Mutating a nanobody against a YARHG domain-containing protein

The target is a YARHG domain-containing protein from Hyphomicrobium: MPHPLLPLSLVVATALAVPTTASAGCHLVDCVENVYITPKDIQARSCEDLWILRNSIWNDAGYCFKTPRAIKAFGNHACQYTDQSAVPLNDYQRANARTILAVESAHNCVAN

The starting nanobody, numbered sequentially along its chain: EVQLQASGGGLVQAGGSLRLSCAASGSSVTLNNMAWYRQSPGKERELVAKSRRWLIKYADSVKGRFTISNDAAKNTVDLQMNSLKPEDTAVYYCNAIADFDDDDGGRTIDVWGQGTQVTVSS

Structure prediction before any mutation:
């Protein structure tokens, strides 16, 4: 089969891209910047999974982590803000961080 | 010591595909989080994709075209790049958080691979 330009690869890529924009590929937990989540959405997750999800919000917003646990999990190589109060979370991120923390508390997870 | 090696770059026509691989070498290390960044001439380095345990995030410009995946048999993290555009031309770098599995108090290091050039011709 001599053809790297086969319409199959081009057709598959372009056709599948038509219904999907960057926003269309967004699932609930992948979209904590644009969707309010509820406790029911995440209550089955483990303490570690919840902690990862909550801190991913801070990681994506550019927070420079202070604790060894968070630095181990996320690193600080691309961070912008050393002061947590200065991190520019939008309304979704702020609300979702609170919701996740509440579920962590209900599970008696170790805070950090 | 731990090293990351990125490979799989090259020259490709617009609309084509490439698969980048990032492999870790070194003993007694676990890689947490794997990420791909890219840097075009005259631009700042930008995140392309990152995998944080169960969470995967893509840059908006590559969503639906690029896929980050783990190959446990090869101990690599791959970036499948489809529907490539000239704007994807850049040096691609892989990055990970290396976690040493010895008992030295959980030492971790941000590790970067050498870049691999991707060039997409129109």
């Amino acid at each position: 089969m001599p053809h790297p330009l086969l319409p199959l690869s081009l057709v598959v890529a372009t056709a599948l891209a038509v219904p999907t924009t960057a926003s269309a590929g967004c699932h609930l937990v992948d979209c904590v910047e644009n969707v309010y989540i509820t406790p029911k959405d995440i209550q089955a997750r483990s303490c570690e999974d919840l902690w990862i999800l909550r801190n991913s919000i801070w990681n994506d917003a550019g927070y420079c982590f202070k604790t060894p646990r968070a630095i181990k999990a996320f690193g600080n190589h691309a961070c912008q803000y050393t002061d947590q109060s200065a991190v520019p979370l939008n309304d979704y991120q702020r609300a979702n961080a609170r919701t996740i923390l509440a579920v962590e508390s209900a599970h008696n997870c170790v805070a950090n | 010591e731990v090293q990351l090696q990125a490979s799989g770059g090259g020259l490709v026509q617009a609309g084509g595909s490439l698969r980048l691989s990032c492999a870790a070498s070194g003993s007694s290390v676990t890689l947490n989080n794997m990420a791909w960044y890219r840097q075009s001439p005259g631009k700042e380095r930008e995140l392309v994709a990152k995998s944080r345990r169960w969470l995967i995030k893509y840059a908006d410009s590559v969503k639906g075209r690029f896929t980050i995946s783990n190959d446990a048999a090869k101990n690599t993290v791959d970036l499948q790049m489809n529907s490539l555009k000239p704007e994807d031309t850049a040096v691609y770098y892989c990055n990970a958080i290396a976690d040493f599995d010895d008992d030295d108090g959980g030492r971790t290091i941000d590790v970067w691979g050498q870049g691999t050039q991707v060039t997409v011709s129109s």

All structures and binding changes here are a computational model's predictions, not experimental observations.

Problem: What does R52P do in the nanobody's CDR2 loop?

Solution: The model finds this mutant far less likely to bind. R52 hydrogen-bonds to target N59, forms a salt bridge with D60 and rests against F74. Proline can supply neither polar interaction and also constrains the backbone. No reliable pose emerges, so the starting sequence remains the best design so far.

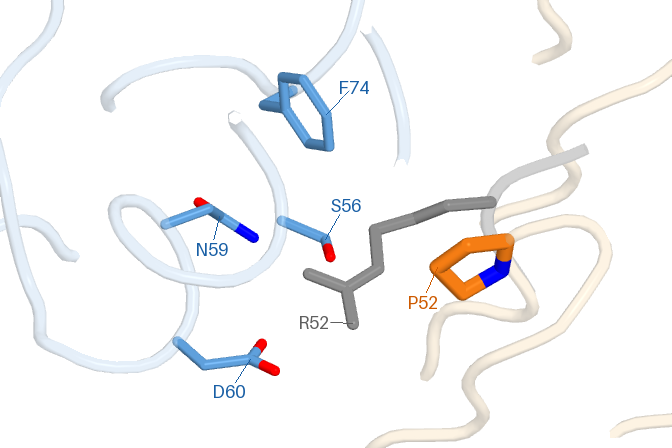
R52P near target S56, N59, D60 and F74, with the old side chain gray, the new one orange and target residues blue. In every panel, a dashed line is a polar contact in that particular model; only those that persist from model to model count as bonds in the text.

Problem: How does the neighboring CDR2 mutation R53I fare?

Solution: Predicted binding becomes much less likely. R53 only grazes target E48, too little contact to explain why the model cannot place the mutant with confidence. Isoleucine branches close to the backbone and may suit this loop poorly.

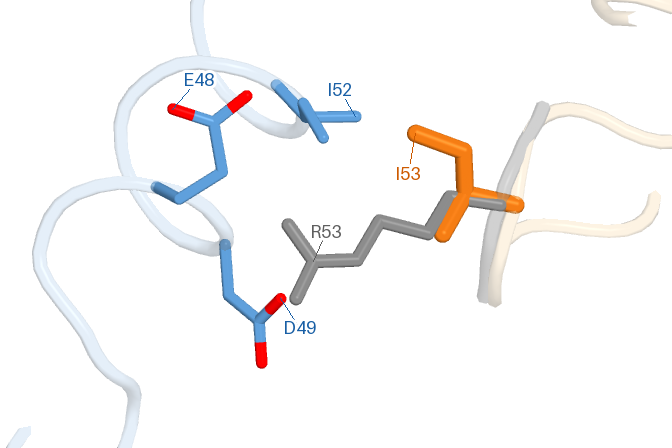
R53I beside target E48, D49 and I52.

Problem: What happens with L55Y, also in CDR2?

Solution: It is far less likely to bind, by the model. L55 nestles against I52 and L53, two hydrophobic residues on a target helix. Tyrosine's long, rigid ring may not fit where leucine does, though the mutant's pose is too uncertain to confirm that.

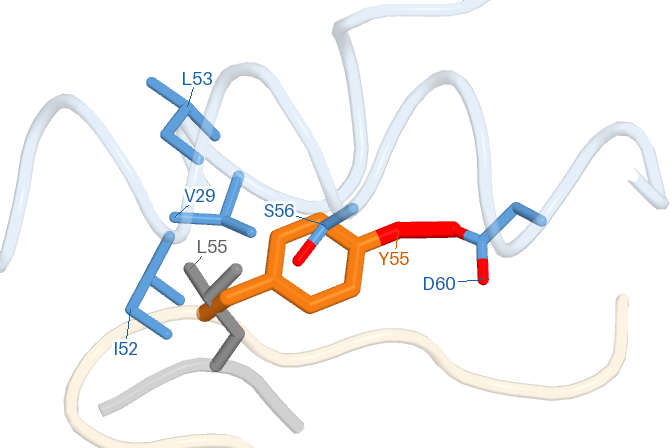
L55Y among target V29, I52, L53, S56 and D60.

Problem: What about D110I, in CDR3?

Solution: The modelled chance of binding falls sharply. D110 lies against H77 in a target loop, and the isoleucine mutant has no dependable pose. Histidine can make polar interactions, so aspartate may be a more suitable neighbor than a purely hydrocarbon side chain.

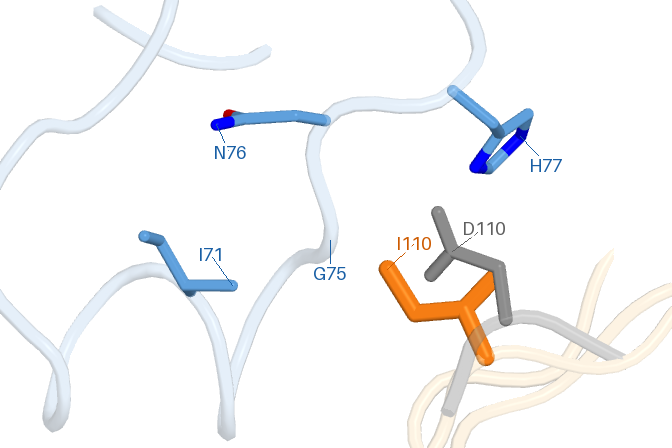
D110I laid onto the earlier design's pose, near target I71, G75, N76 and H77.

Problem: How does W54F, a swap between aromatics in CDR2, turn out?

Solution: The model rates it less likely to bind. W54 spreads across target V29, R45, D49, I52 and L53 and hydrogen-bonds to the backbone of D49. Phenylalanine, smaller and without a ring NH, keeps only the packing on R45 and D49. A new hydrogen bond from nanobody D110 to target H77 apparently cannot make up the difference.

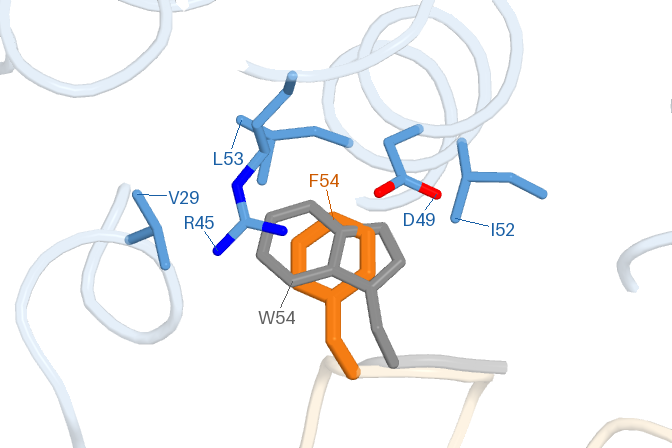
W54F with target V29, R45, D49, I52 and L53.

Problem: What is the effect of N32D in CDR1?

Solution: Binding is predicted to be far less likely. N32 just brushes target K72, and an aspartate might seem a natural partner for that lysine, yet no trustworthy pose appears. So faint a contact does not account for the result.

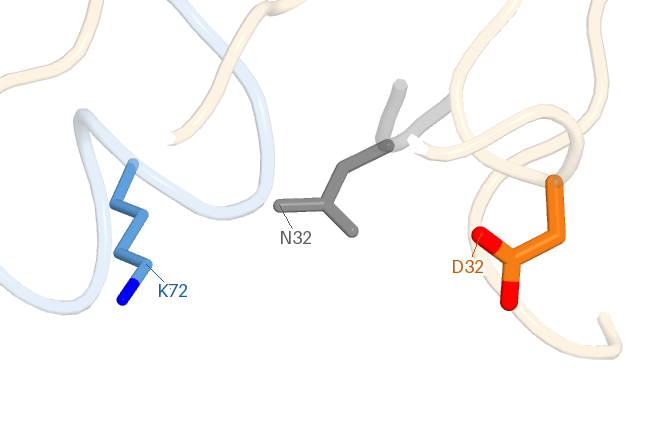
N32D laid onto the earlier design's pose, next to target K72.

Problem: Where does L55F leave the nanobody?

Solution: It is much less likely to bind in the model. Leucine's packing on target I52 and L53 again gives way to an uncertain pose. Phenylalanine lacks tyrosine's hydroxyl and also does badly, suggesting that the ring's size or shape is the trouble.

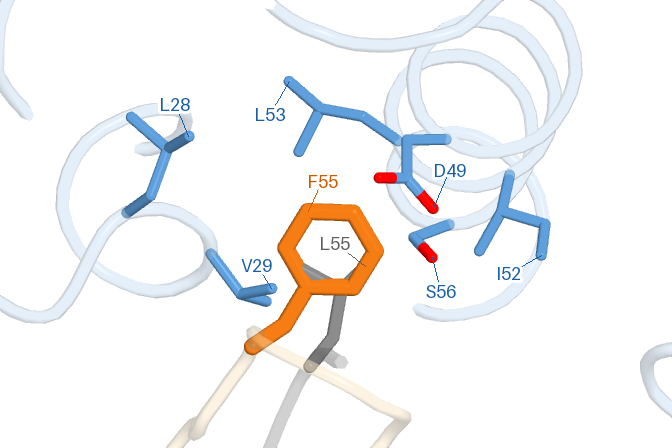
L55F among target L28, V29, D49, I52, L53 and S56.

Problem: What does R52G do?

Solution: By the model, the likelihood of binding drops steeply. Glycine has no side chain to reach target N59, D60 or F74, and the complex is left unresolved. Since flexible glycine and rigid proline both fare badly, losing the arginine is probably the common cause.

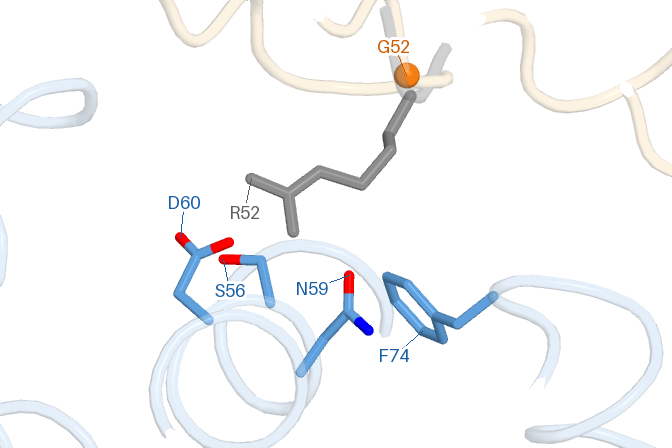
R52G laid onto the earlier design's pose, near target S56, N59, D60 and F74.

Problem: How does the CDR1 mutation N33K fare?

Solution: This mutant is predicted to be far less likely to bind. N33's short amide hydrogen-bonds to the backbone of target A73. Lysine is longer and charged, plausibly a poor fit for so close a contact, and the model settles on no convincing arrangement.

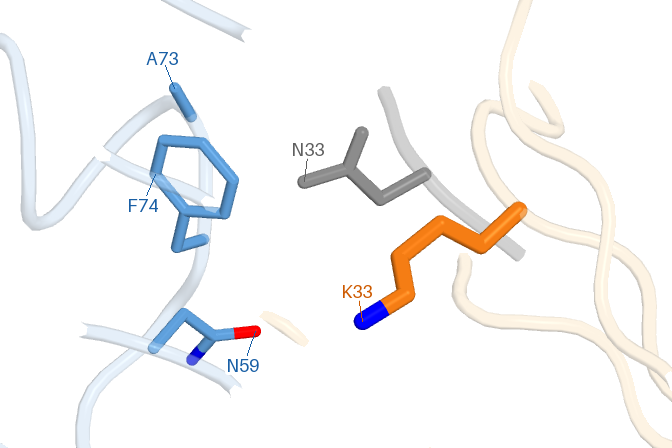
N33K near target N59, A73 and F74.

Problem: What happens with R52Q?

Solution: The model makes it less likely to bind, though the drop is smaller than with proline or glycine. Glutamine still rests on target F74, adds packing on I52 and hydrogen-bonds to the A73 backbone. Nanobody W54 and D110 gain hydrogen bonds to target D49 and H77, respectively. But arginine's links to target N59 and D60 are gone, which suggests that they matter more than these additions.

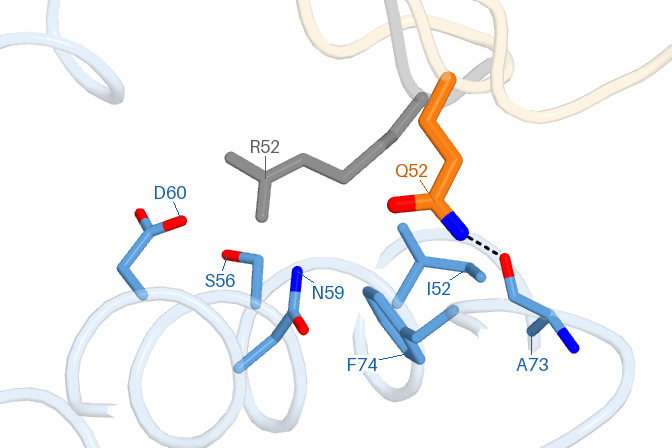
R52Q with target I52, S56, N59, D60, A73 and F74.

Problem: What does I97P do in CDR3?

Solution: Binding becomes less likely, according to the model. I97 covers target F74 and G75, whereas proline reaches only G75. Nanobody L55 also loses target I52, and D99 loses its salt bridge to target K72, although D110 gains a hydrogen bond to target H77. Proline may both shrink the local contact and shift the binder.

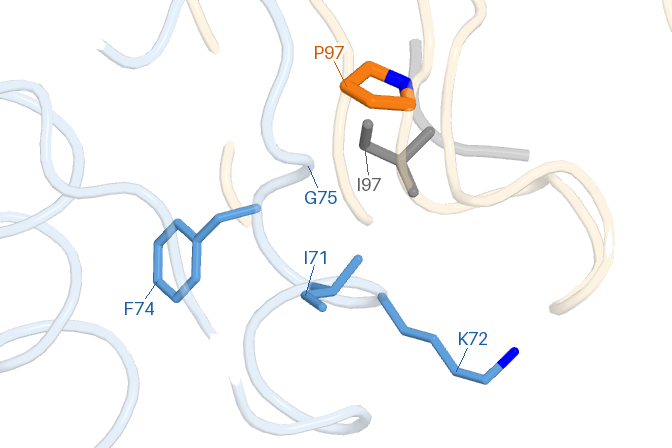
I97P beside target I71, K72, F74 and G75.

Problem: And R52A?

Solution: The model judges it far less likely to bind. A methyl group cannot stand in for arginine's contacts with target N59, D60 and F74, and no credible pose results. Glutamine's milder loss suggests that length and hydrogen bonding help here even without the charge.

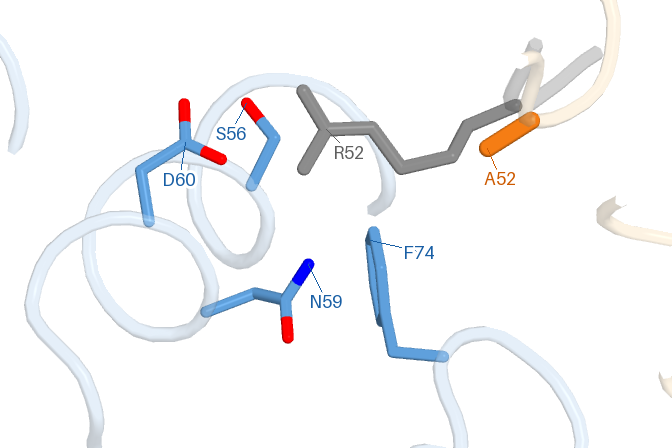
R52A near target S56, N59, D60 and F74.

Problem: How does D99Y, in CDR3, turn out?

Solution: It is about as likely to bind as before, by the model. D99 leans on target K72 and forms a salt bridge with it. Tyrosine keeps only the packing, while nanobody T108 picks up contacts with target I71 and G75. The salt bridge seems dispensable or easily offset. The starting sequence is still the best design so far.

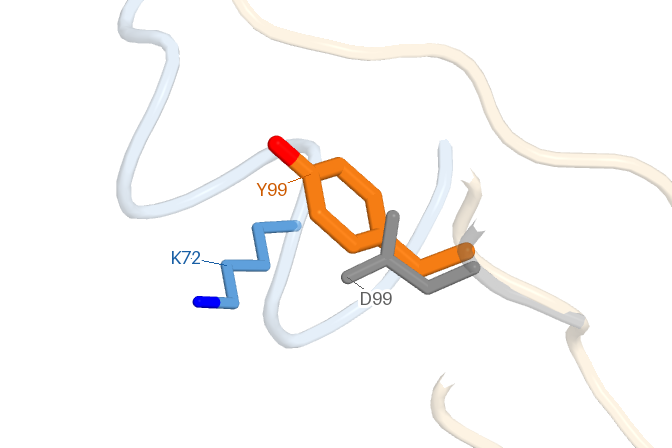
D99Y next to target K72, with the old binder laid onto the new pose.

Problem: What is the effect of N33T?

Solution: The predicted chance of binding is much lower. Threonine is polar but shorter than asparagine, and may be unable to make the same hydrogen bond to the backbone of target A73. The pose is too doubtful to tell.

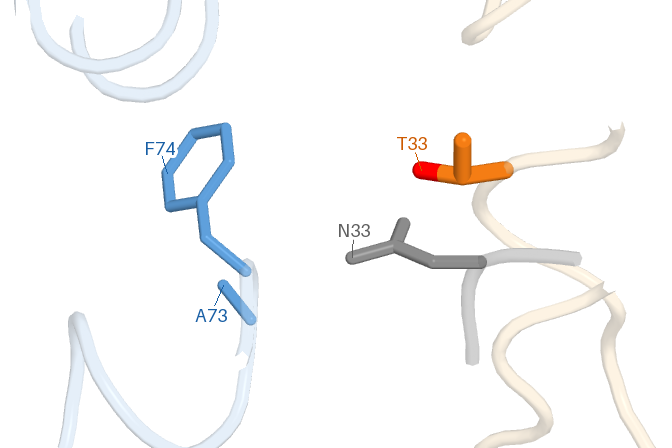
N33T beside target A73 and F74.

Problem: What about D99G?

Solution: The model finds this mutant more likely to bind. Glycine gives up both the packing and the salt bridge with target K72 and has no persistent target contact. Instead, the backbone of nanobody F100 hydrogen-bonds to K72, and nanobody N32 settles against target A73. Tyrosine removed the charge without a gain, so glycine's small size or flexibility may be what helps. D99G becomes the best design so far and is carried forward.

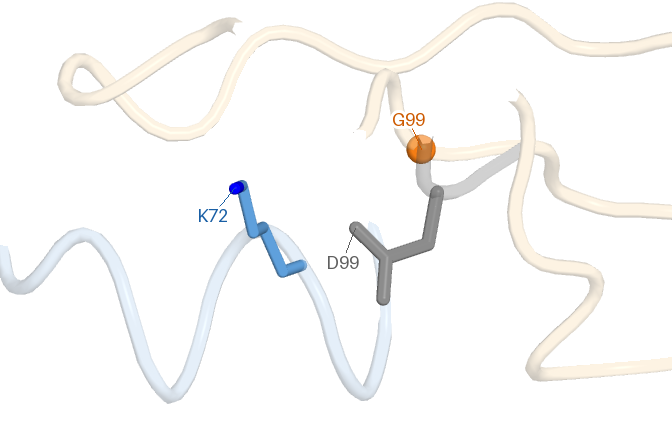
D99G next to target K72.

Problem: What does adding G106V in CDR3 do?

Solution: The modelled likelihood of binding is essentially unchanged. G106 skims target P68, I71 and K72, and valine makes fuller contact with P68 and K72. Nanobody D101 gains a salt bridge to that lysine, and nanobody K63 a hydrogen bond to the target's G25 backbone, but F100 loses its backbone bond to target K72. These changes may cancel, and G106V is not kept.

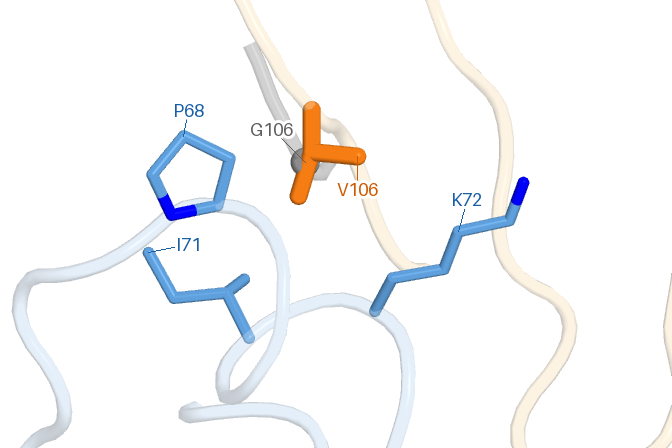
G106V with target P68, I71 and K72.

Problem: How does N33Y fare alongside D99G?

Solution: It is far less likely to bind, the model predicts. In the best design so far, N33 hydrogen-bonds to the backbone of target F74, while tyrosine scarcely reaches A73. Nanobody R52 trades target N59 and D60 for the A73 backbone, and W54 loses target I52. New polar links from nanobody R53 and W54 to target D49 do not appear to compensate. With lysine and threonine also faring poorly, this spot seems to need asparagine's particular geometry.

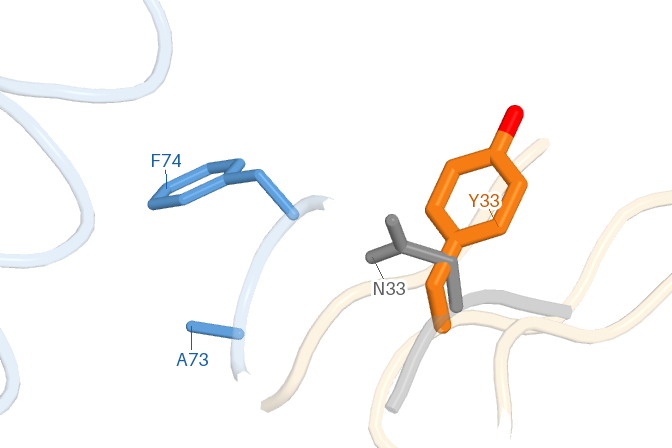
N33Y beside target A73 and F74.

Problem: What happens when I109N, in CDR3, joins D99G?

Solution: By the model, binding is less likely. I109 only grazes target H77, and asparagine makes no lasting target contact. That small difference explains little, but isoleucine may help support the loop itself.

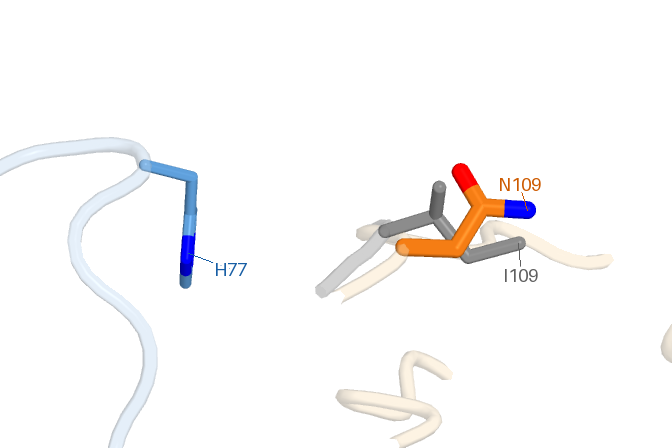
I109N near target H77.

Problem: What does R53Y do on top of D99G?

Solution: This mutant is more likely to bind, by the model. In the best design so far, R53 forms a salt bridge with target E48 and lies against I52. Tyrosine drops the salt bridge but spans I52 and A73, while nanobody N32 loses its contacts with target A73 and the K72 backbone. A broad ring may suit this nonpolar surface. Isoleucine's poor showing, albeit without D99G, suggests that hydrophobicity alone is not enough. R53Y is kept.

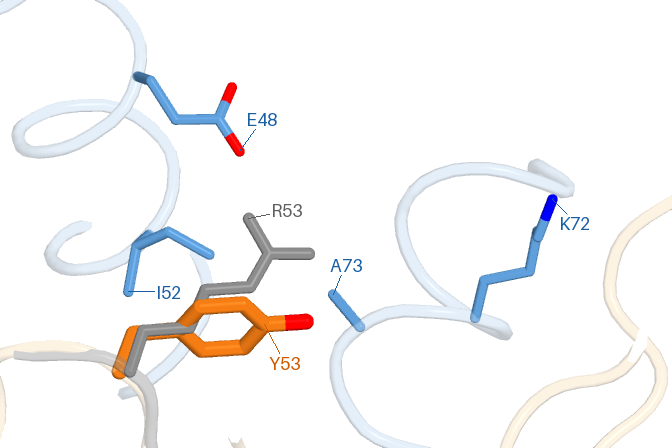
R53Y with target E48, I52, K72 and A73.

The best design overall is R53Y/D99G, which has a confidently modelled interface and is predicted to be far more likely to bind than the starting nanobody.

Its sequence is: EVQLQASGGGLVQAGGSLRLSCAASGSSVTLNNMAWYRQSPGKERELVAKSRYWLIKYADSVKGRFTISNDAAKNTVDLQMNSLKPEDTAVYYCNAIAGFDDDDGGRTIDVWGQGTQVTVSS

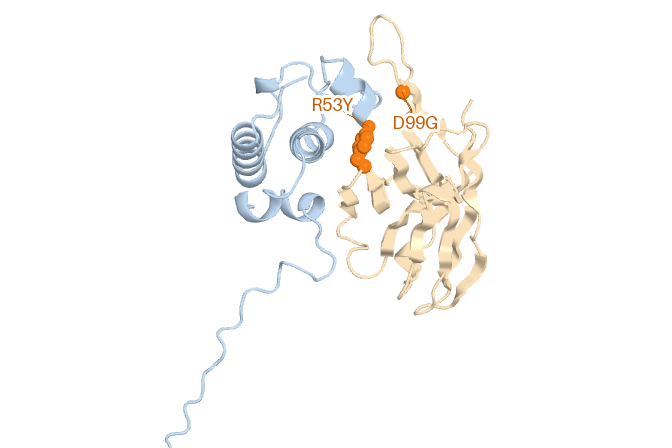
The final complex, with the target pale blue, the nanobody pale orange and the changes R53Y/D99G as orange spheres.

The predictions favor a binder whose CDR2 covers the target's hydrophobic patch around V29, I52 and L53. That means tryptophan at nanobody position 54, leucine rather than an aromatic at 55, and tyrosine at 53 to reach across to target A73. They also favor positive charge facing target D60. Nanobody R52 supplies it while contacting target N59 and F74, and every replacement tried does worse. Nanobody K50 and K57 pair with D60 too, and K57 with target E33, though neither lysine is tested.

In CDR1, the model prefers asparagine at 33 to meet the target backbone at A73 or F74, and asparagine over aspartate at 32. In CDR3, it favors glycine at 99 and retaining I97, I109 and D110, with I97, T108 and D110 gathering around target H77 in the final design. The predictions argue against proline at 52 or 97 and isoleucine at 53 or 110. They also give little reason to chase salt bridges to target E48 or K72, since each improvement gives one of them up.